The site on Ribonuclease Z from Enterobacteriaceae poses a mixed chemical problem. Its strands offer backbone groups that need hydrogen-bond partners and hydrophobic side chains that need cover, yet charged residues lie close by. The binder, a nanobody, has to accommodate all three.

Target sequence: MPRGADILVHEAVHVPSVAKLADSIGNGKTLAEAIASHHTTIEDVGKIAREAHVKKLVLSHLVPATVTDDVWQQEAMKNYQGPVIVGHDNMTINVP

Starting nanobody: QVQLVESGGGVVQTGDSLMLSCTVSGHTSGIQALGWFRQTPRKQREFVAAIISDGDLTIYGNSVKGRFTVSRDNAKNMVYLRMNSLKPEDTAVYFCAVTLSRNYSPDRPSDYNYWGQGTQVTVSS

Computed backbone of the complex, before any changes:
Amino acid sequence: MPRGADILVHEAVHVPSVAKLADSIGNGKTLAEAIASHHTTIEDVGKIAREAHVKKLVLSHLVPATVTDDVWQQEAMKNYQGPVIVGHDNMTINVP
Amino acid sequence: QVQLVESGGGVVQTGDSLMLSCTVSGHTSGIQALGWFRQTPRKQREFVAAIISDGDLTIYGNSVKGRFTVSRDNAKNMVYLRMNSLKPEDTAVYFCAVTLSRNYSPDRPSDYNYWGQGTQVTVSS
């Protein structure tokens, strides 16, 4: 984890939304647990950005795709007070 | 109050290069990013590229990655979009836009507060 870095680019999962999606397909708990064990929750990403004192947080590769950009921003901002940029799979982000 | 004026559009052939300019004026403090979008009739605006304040990050839509480059000249308050290897599919009206928000999605038009009038790019085969 870079500390004092200008920019953090990080993946995230929104657990409540994964759980909701998993319930709709009848295997909710097992699927939700597998996803949560292999991804960082959006709440923890915010904490990581805060503790590393980054100047910008860029969210990329966000799961699931059903979560709106506003929700990603709001959840990150619970723990991180700097700028939050929400990326999507249709873009490429070049970090200098 | 920010004003944006695009220039540099025109008619070119497949394979050509073209550079668009966006002149930024007015109250430019607080601009967080400048984005380029493009639009054809009957389609929503498509994200092309963005440059984050102070030039820290550049971001490209996947359809233009490797062909287009966004850059900035702070002394002139201008942002450029250099378009190489143009294809007929790149034909569109190109817009520059800026966001003043610290929290935004580069590819979401509703996050951009000010928009230029657009410049037409036409790529013929």

Residues are numbered sequentially along each chain, not by an antibody scheme. Every structure and outcome here is a model's prediction, untested by experiment. Each step swaps nanobody residues in the best design so far and is judged against that design.

## Step 1

What does valine in place of Ile59, in the CDR2 loop, do?

Result: The ranking is essentially unchanged. Valine is one carbon smaller but still rests against the target's Met91 and Ile93. Ile59 stays.

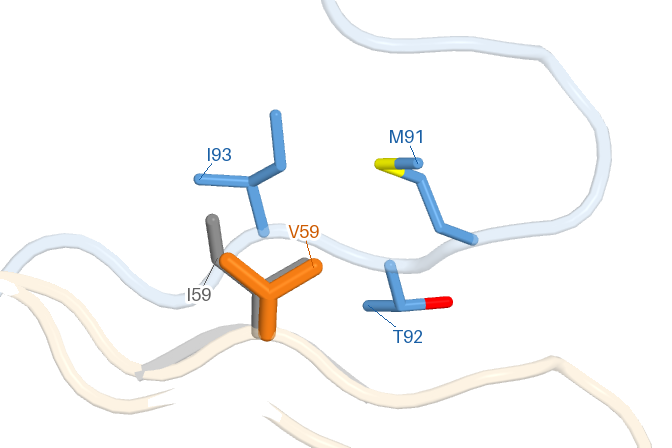
Valine in place of Ile59 near target Met91 and Ile93, with the old side chain gray, the new one orange and target residues blue. Dashes in these pictures mark polar contacts in a single prediction; the text counts only contacts that most of the models share.

## Step 2

How does the design fare with isoleucine in place of Leu57 (CDR2), serine in place of Pro106 and asparagine in place of Asp111 (both CDR3)?

Result: It ranks far lower, with no reliable predicted pose. Leu57 had covered target Ile7 and Val95, and Pro106 target Ile85 and Met91, while Asp111 only grazed the target. No single swap can be blamed, and none is kept.

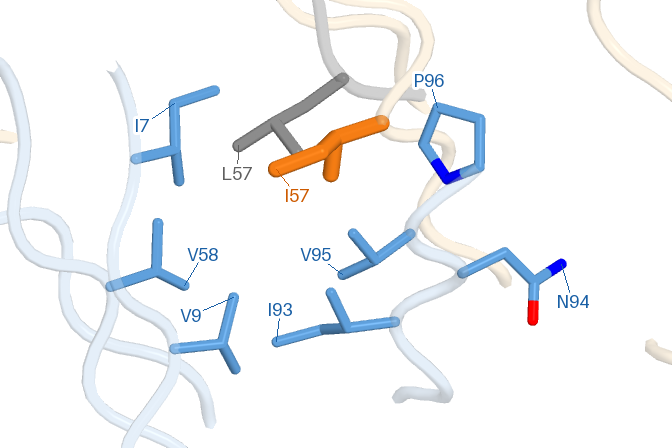
Isoleucine in place of Leu57, near target Ile7, Ile93 and Val95.

## Step 3

What follows from asparagine in place of Gln32 (CDR1), aspartate in place of Gly55 (CDR2) and valine in place of Asn103 (CDR3)?

Result: The modelled interface improves, and all three carry forward. Asp55 adds a salt bridge to target Lys56. Val103 gives up asparagine's hydrogen bond to the target's Val84 backbone, but packs against Met77 and Val84 as well as Gln73. Position 32 makes no lasting contact either way. Both charge pairing and hydrophobic burial may contribute.

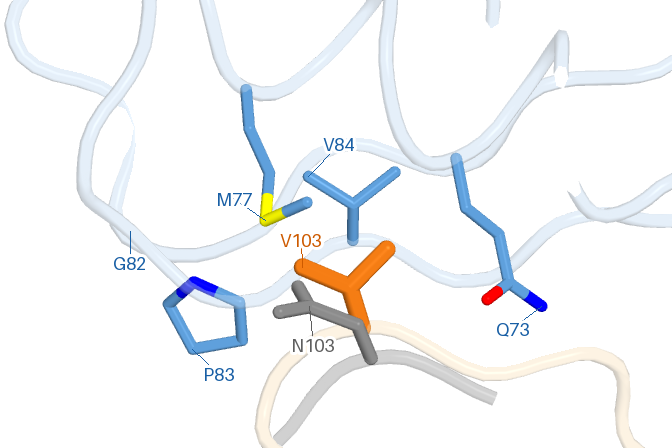
Valine in place of Asn103, near target Gln73, Met77 and Val84.

## Step 4

What happens with glutamine in place of Pro106?

Result: The design ranks about level. Glutamine still contacts target Ile85 and Met91, and its backbone NH, which proline lacks, allows a hydrogen bond to target Val86. The binder's Leu57, however, leaves target Ile7. Proline stays.

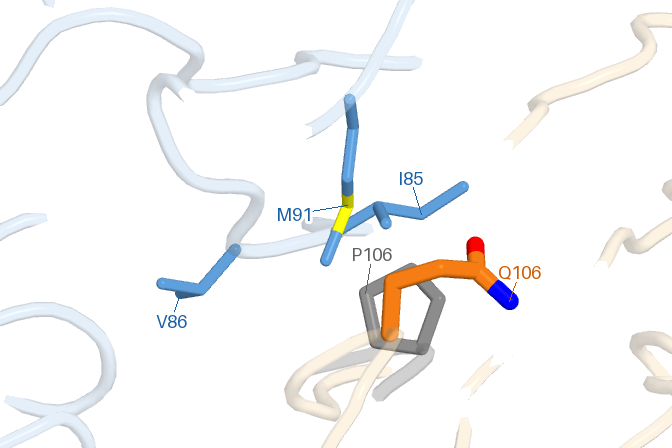
Glutamine in place of Pro106, near target Ile85, Val86 and Met91.

## Step 5

Consider tryptophan in place of Arg102, proline in place of Val103 and valine in place of Arg108, all in CDR3. What changes?

Result: The design is predicted to bind more weakly and is dropped. Tryptophan lies against target Pro83, Val84 and Ile85 but lacks Arg102's hydrogen bonds to the target backbone at Gln81, Gly82 and Val84. Pro103 keeps valine's partners, while Val108 forfeits a salt bridge to target Asp70. The lost polar contacts are plausible causes.

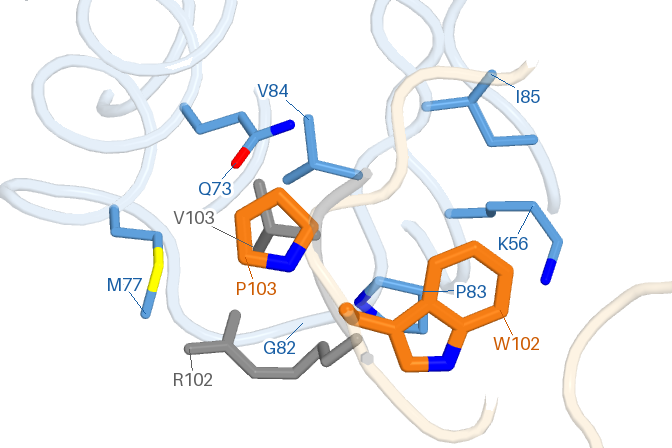
Tryptophan in place of Arg102 and proline in place of Val103, near target Met77, Pro83 and Val84.

## Step 6

What about phenylalanine in place of Leu57, proline in place of Asp107 (CDR3) and valine in place of Arg108?

Result: The modelled interface deteriorates sharply, so none is kept. Phenylalanine reaches more of the target than leucine, including Val58 and Ile85. But Asp107's hydrogen bond to target His88, Arg108's salt bridge and Ser105's hydrogen bond to target Asp69 all vanish. Broader packing apparently cannot compensate.

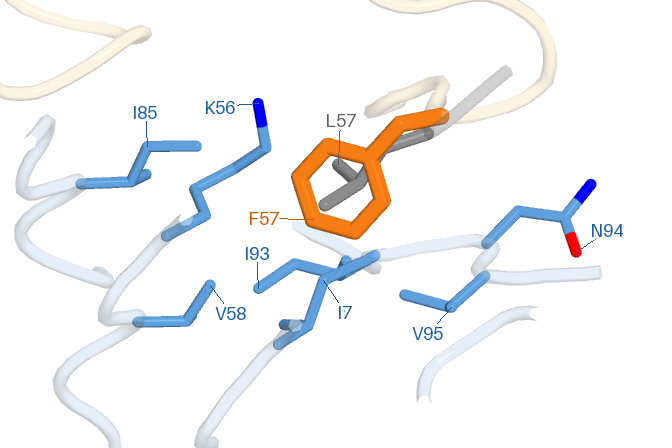
Phenylalanine in place of Leu57, near target Ile7, Val58 and Ile85.

## Step 7

What is the effect of histidine in place of Ser105, in CDR3?

Result: This swap alone ranks far lower and leaves the pose uncertain. Serine, which stays, hydrogen-bonds to target Asp69 and Gln73. A bulky ring probably cannot reproduce the fit of that small hydroxyl.

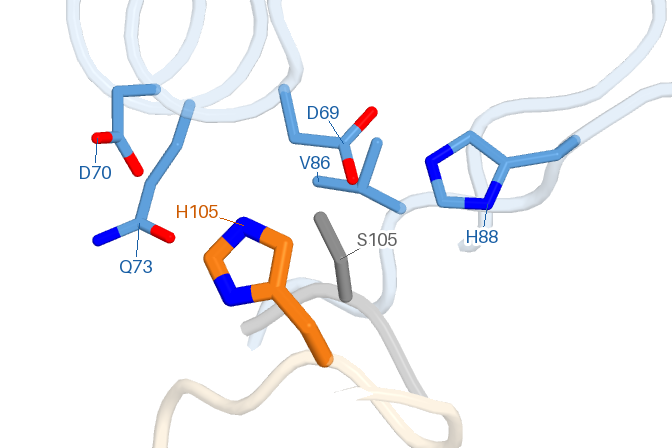
Histidine in place of Ser105, near target Asp69 and Gln73.

## Step 8

How does glutamate in place of Val103 compare?

Result: It is predicted to weaken binding, so valine remains. Glutamate touches the same target residues, Gln73, Met77 and Val84, but a charge likely suits this largely nonpolar patch poorly. The binder's Arg102 and Ser105 also lose hydrogen bonds to target Gly82 and Gln73, respectively.

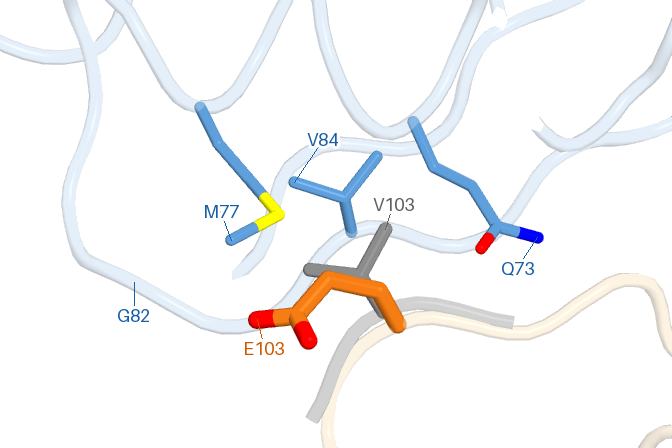
Glutamate in place of Val103, near target Gln73, Met77 and Val84.

## Step 9

What comes of valine in place of Tyr104, glycine in place of Ser105 and glutamate in place of Asp107?

Result: The design ranks much lower, has no dependable pose and is discarded. Tyr104 had paired its backbone with target Val84 and Val86 and covered Ile85, while Asp107 bonded to target His88. Removing Ser105's hydroxyl may matter, but the three effects cannot be separated.

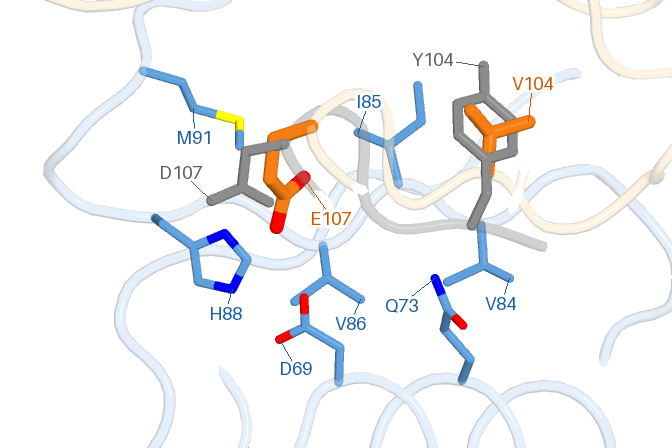
Glutamate in place of Asp107 and valine in place of Tyr104, near target Ile85 and His88.

## Step 10

How do tyrosine in place of Asp56 (CDR2), glycine in place of Arg102 and threonine in place of Pro106 perform together?

Result: Predicted binding is far weaker, and the set is dropped. Tyrosine settles against target Pro96, which aspartate only brushed. Gly102 keeps just the backbone bond to target Val84. Thr106 gains one to target Val86 but leaves Ile85 and Met91. Lost side-chain coverage probably outweighs the gains.

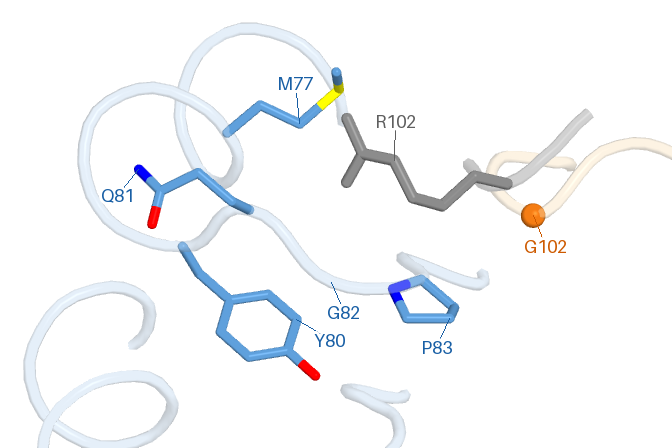
Glycine in place of Arg102, near target Met77, Gln81, Gly82 and Pro83.

## Step 11

And glutamate in place of Asp56, glutamine in place of Arg102 and valine in place of Pro106?

Result: The design ranks lower and is set aside. Glu56 only skims target Pro96, as aspartate did. Positions 102 and 106 lose their steady contacts, and Val103 moves from target Gln73 and Met77 to Ile85, suggesting that CDR3 has slipped.

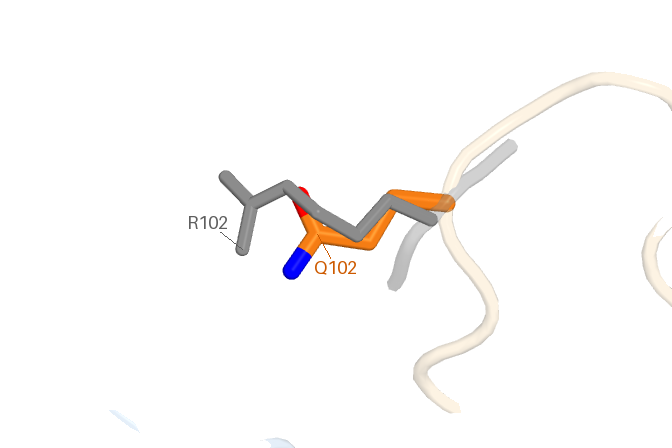
Glutamine in place of Arg102, with the old binder overlaid on the new pose and no target residue near enough to draw.

## Step 12

What does aspartate in place of Ala33 (CDR1) do alongside valine in place of Pro106?

Result: The design is predicted to bind more tightly, and both swaps carry forward. Asp33 lightly touches target Lys56 and Ile85, where alanine had no steady contact. Val106 keeps proline's packing on target Met91 and adds a backbone bond to Val86. The same valine made no steady contact in step 11, so its role seems to depend on the accompanying swaps.

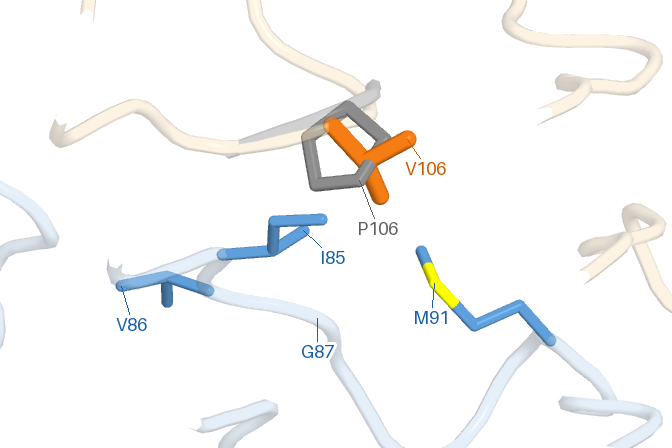
Valine in place of Pro106, near target Ile85, Val86 and Met91.

## Step 13

What happens with asparagine in place of Thr58 (CDR2) and proline in place of Arg102?

Result: The modelled interface deteriorates, and neither is kept. Position 58 retains its backbone bond to target Asn94. Proline, with no backbone NH or long side chain, loses arginine's bonds to target Gln81, Gly82 and Val84, making it the likelier cause.

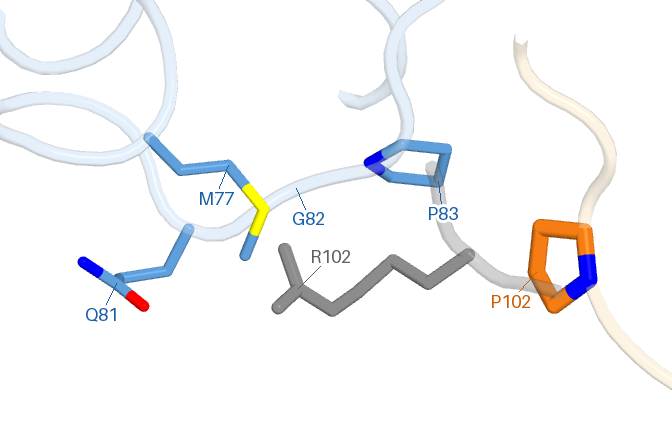
Proline in place of Arg102, near target Gln81, Gly82 and Pro83.

## Step 14

How does the design respond to valine in place of Leu57 and histidine in place of Tyr104?

Result: It ranks far lower, so both are dropped. Valine keeps target Ile7 and Val95 but loses Ile93. Histidine preserves tyrosine's backbone bonds and its contact with target Ile85. These modest changes do not explain so large a fall.

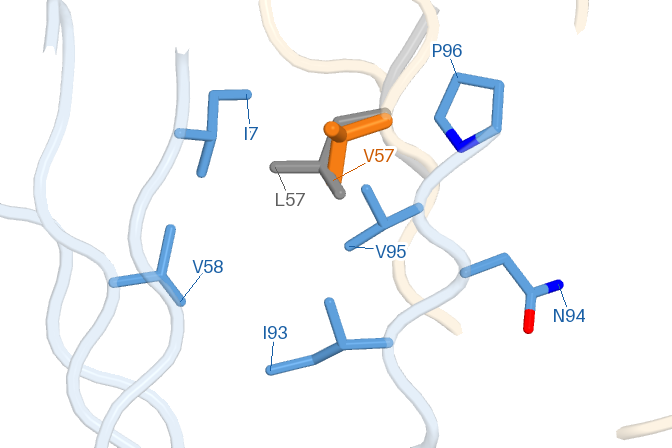
Valine in place of Leu57, near target Ile7, Ile93 and Val95.

## Step 15

What about threonine in place of Val103 and glutamine in place of Ser105?

Result: The ranking falls steeply, no trustworthy pose emerges, and neither stays. Threonine adds polarity where valine met target Met77 and Val84, and glutamine is longer than the serine that bonded to target Asp69 and Gln73. Either could disturb the fit.

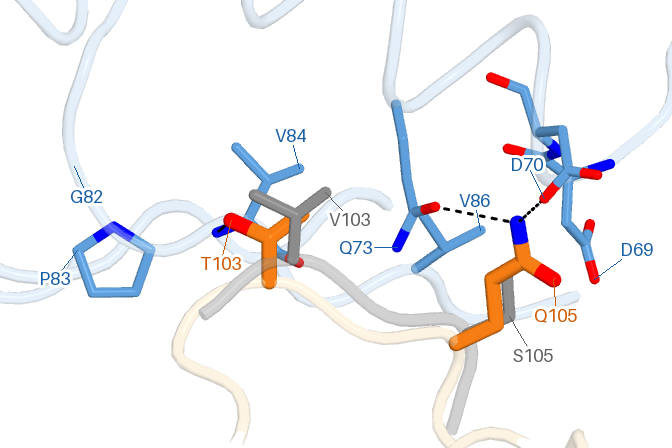
Threonine in place of Val103 and glutamine in place of Ser105, near target Asp69, Gln73 and Val84.

## Step 16

What does serine in place of Ile52, in CDR2, do?

Result: It is predicted to strengthen binding and is kept. Isoleucine had packed against target Lys56 and Ile85. Serine instead hydrogen-bonds to Lys56, suggesting that a polar partner suits this lysine better. The binder's Thr58 also gains a hydrogen bond to target Asn94.

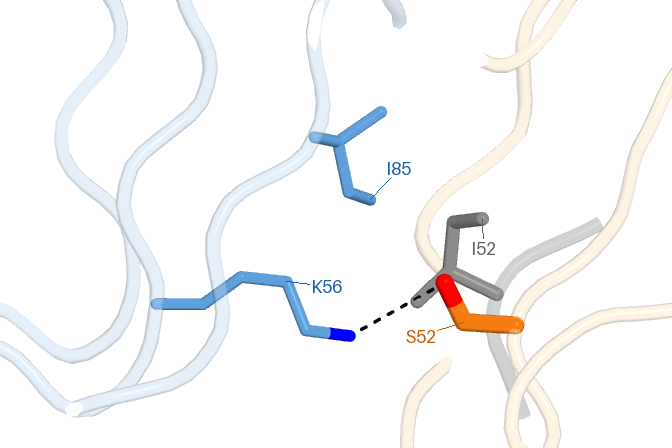
Serine in place of Ile52, near target Lys56 and Ile85.

## The best design

The best design overall combines steps 3, 12 and 16. It ranks far higher than the start, and its interface is predicted with confidence.

Final nanobody: QVQLVESGGGVVQTGDSLMLSCTVSGHTSGINDLGWFRQTPRKQREFVAAISSDDDLTIYGNSVKGRFTVSRDNAKNMVYLRMNSLKPEDTAVYFCAVTLSRVYSVDRPSDYNYWGQGTQVTVSS

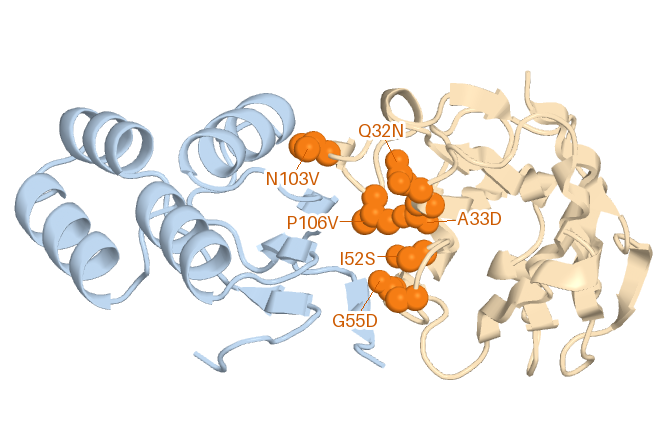
The whole final complex, with the target pale blue, the binder pale orange and side chains that differ from the start as orange spheres.

## What this target wants

The predictions favor two stretches of backbone pairing: binder residues 58, 60 and 62 with target Asn94, Thr92 and Asn90, and binder residues 102, 104 and 106 with target Val84 and Val86. Around these, they favor hydrophobic side chains on the binder at 57, 59, 103 and 106, and the retained Tyr104 over target Ile85.

Favored polar partners on the binder are Ser52 and Asp55 for target Lys56, the small Ser105 for target Asp69 and Gln73, and Arg108 for target Asp70.

Single swaps argue against bulk at binder position 105 and negative charge at 103. Every design replacing Arg102 or Arg108 also ranks lower, though always with other swaps present.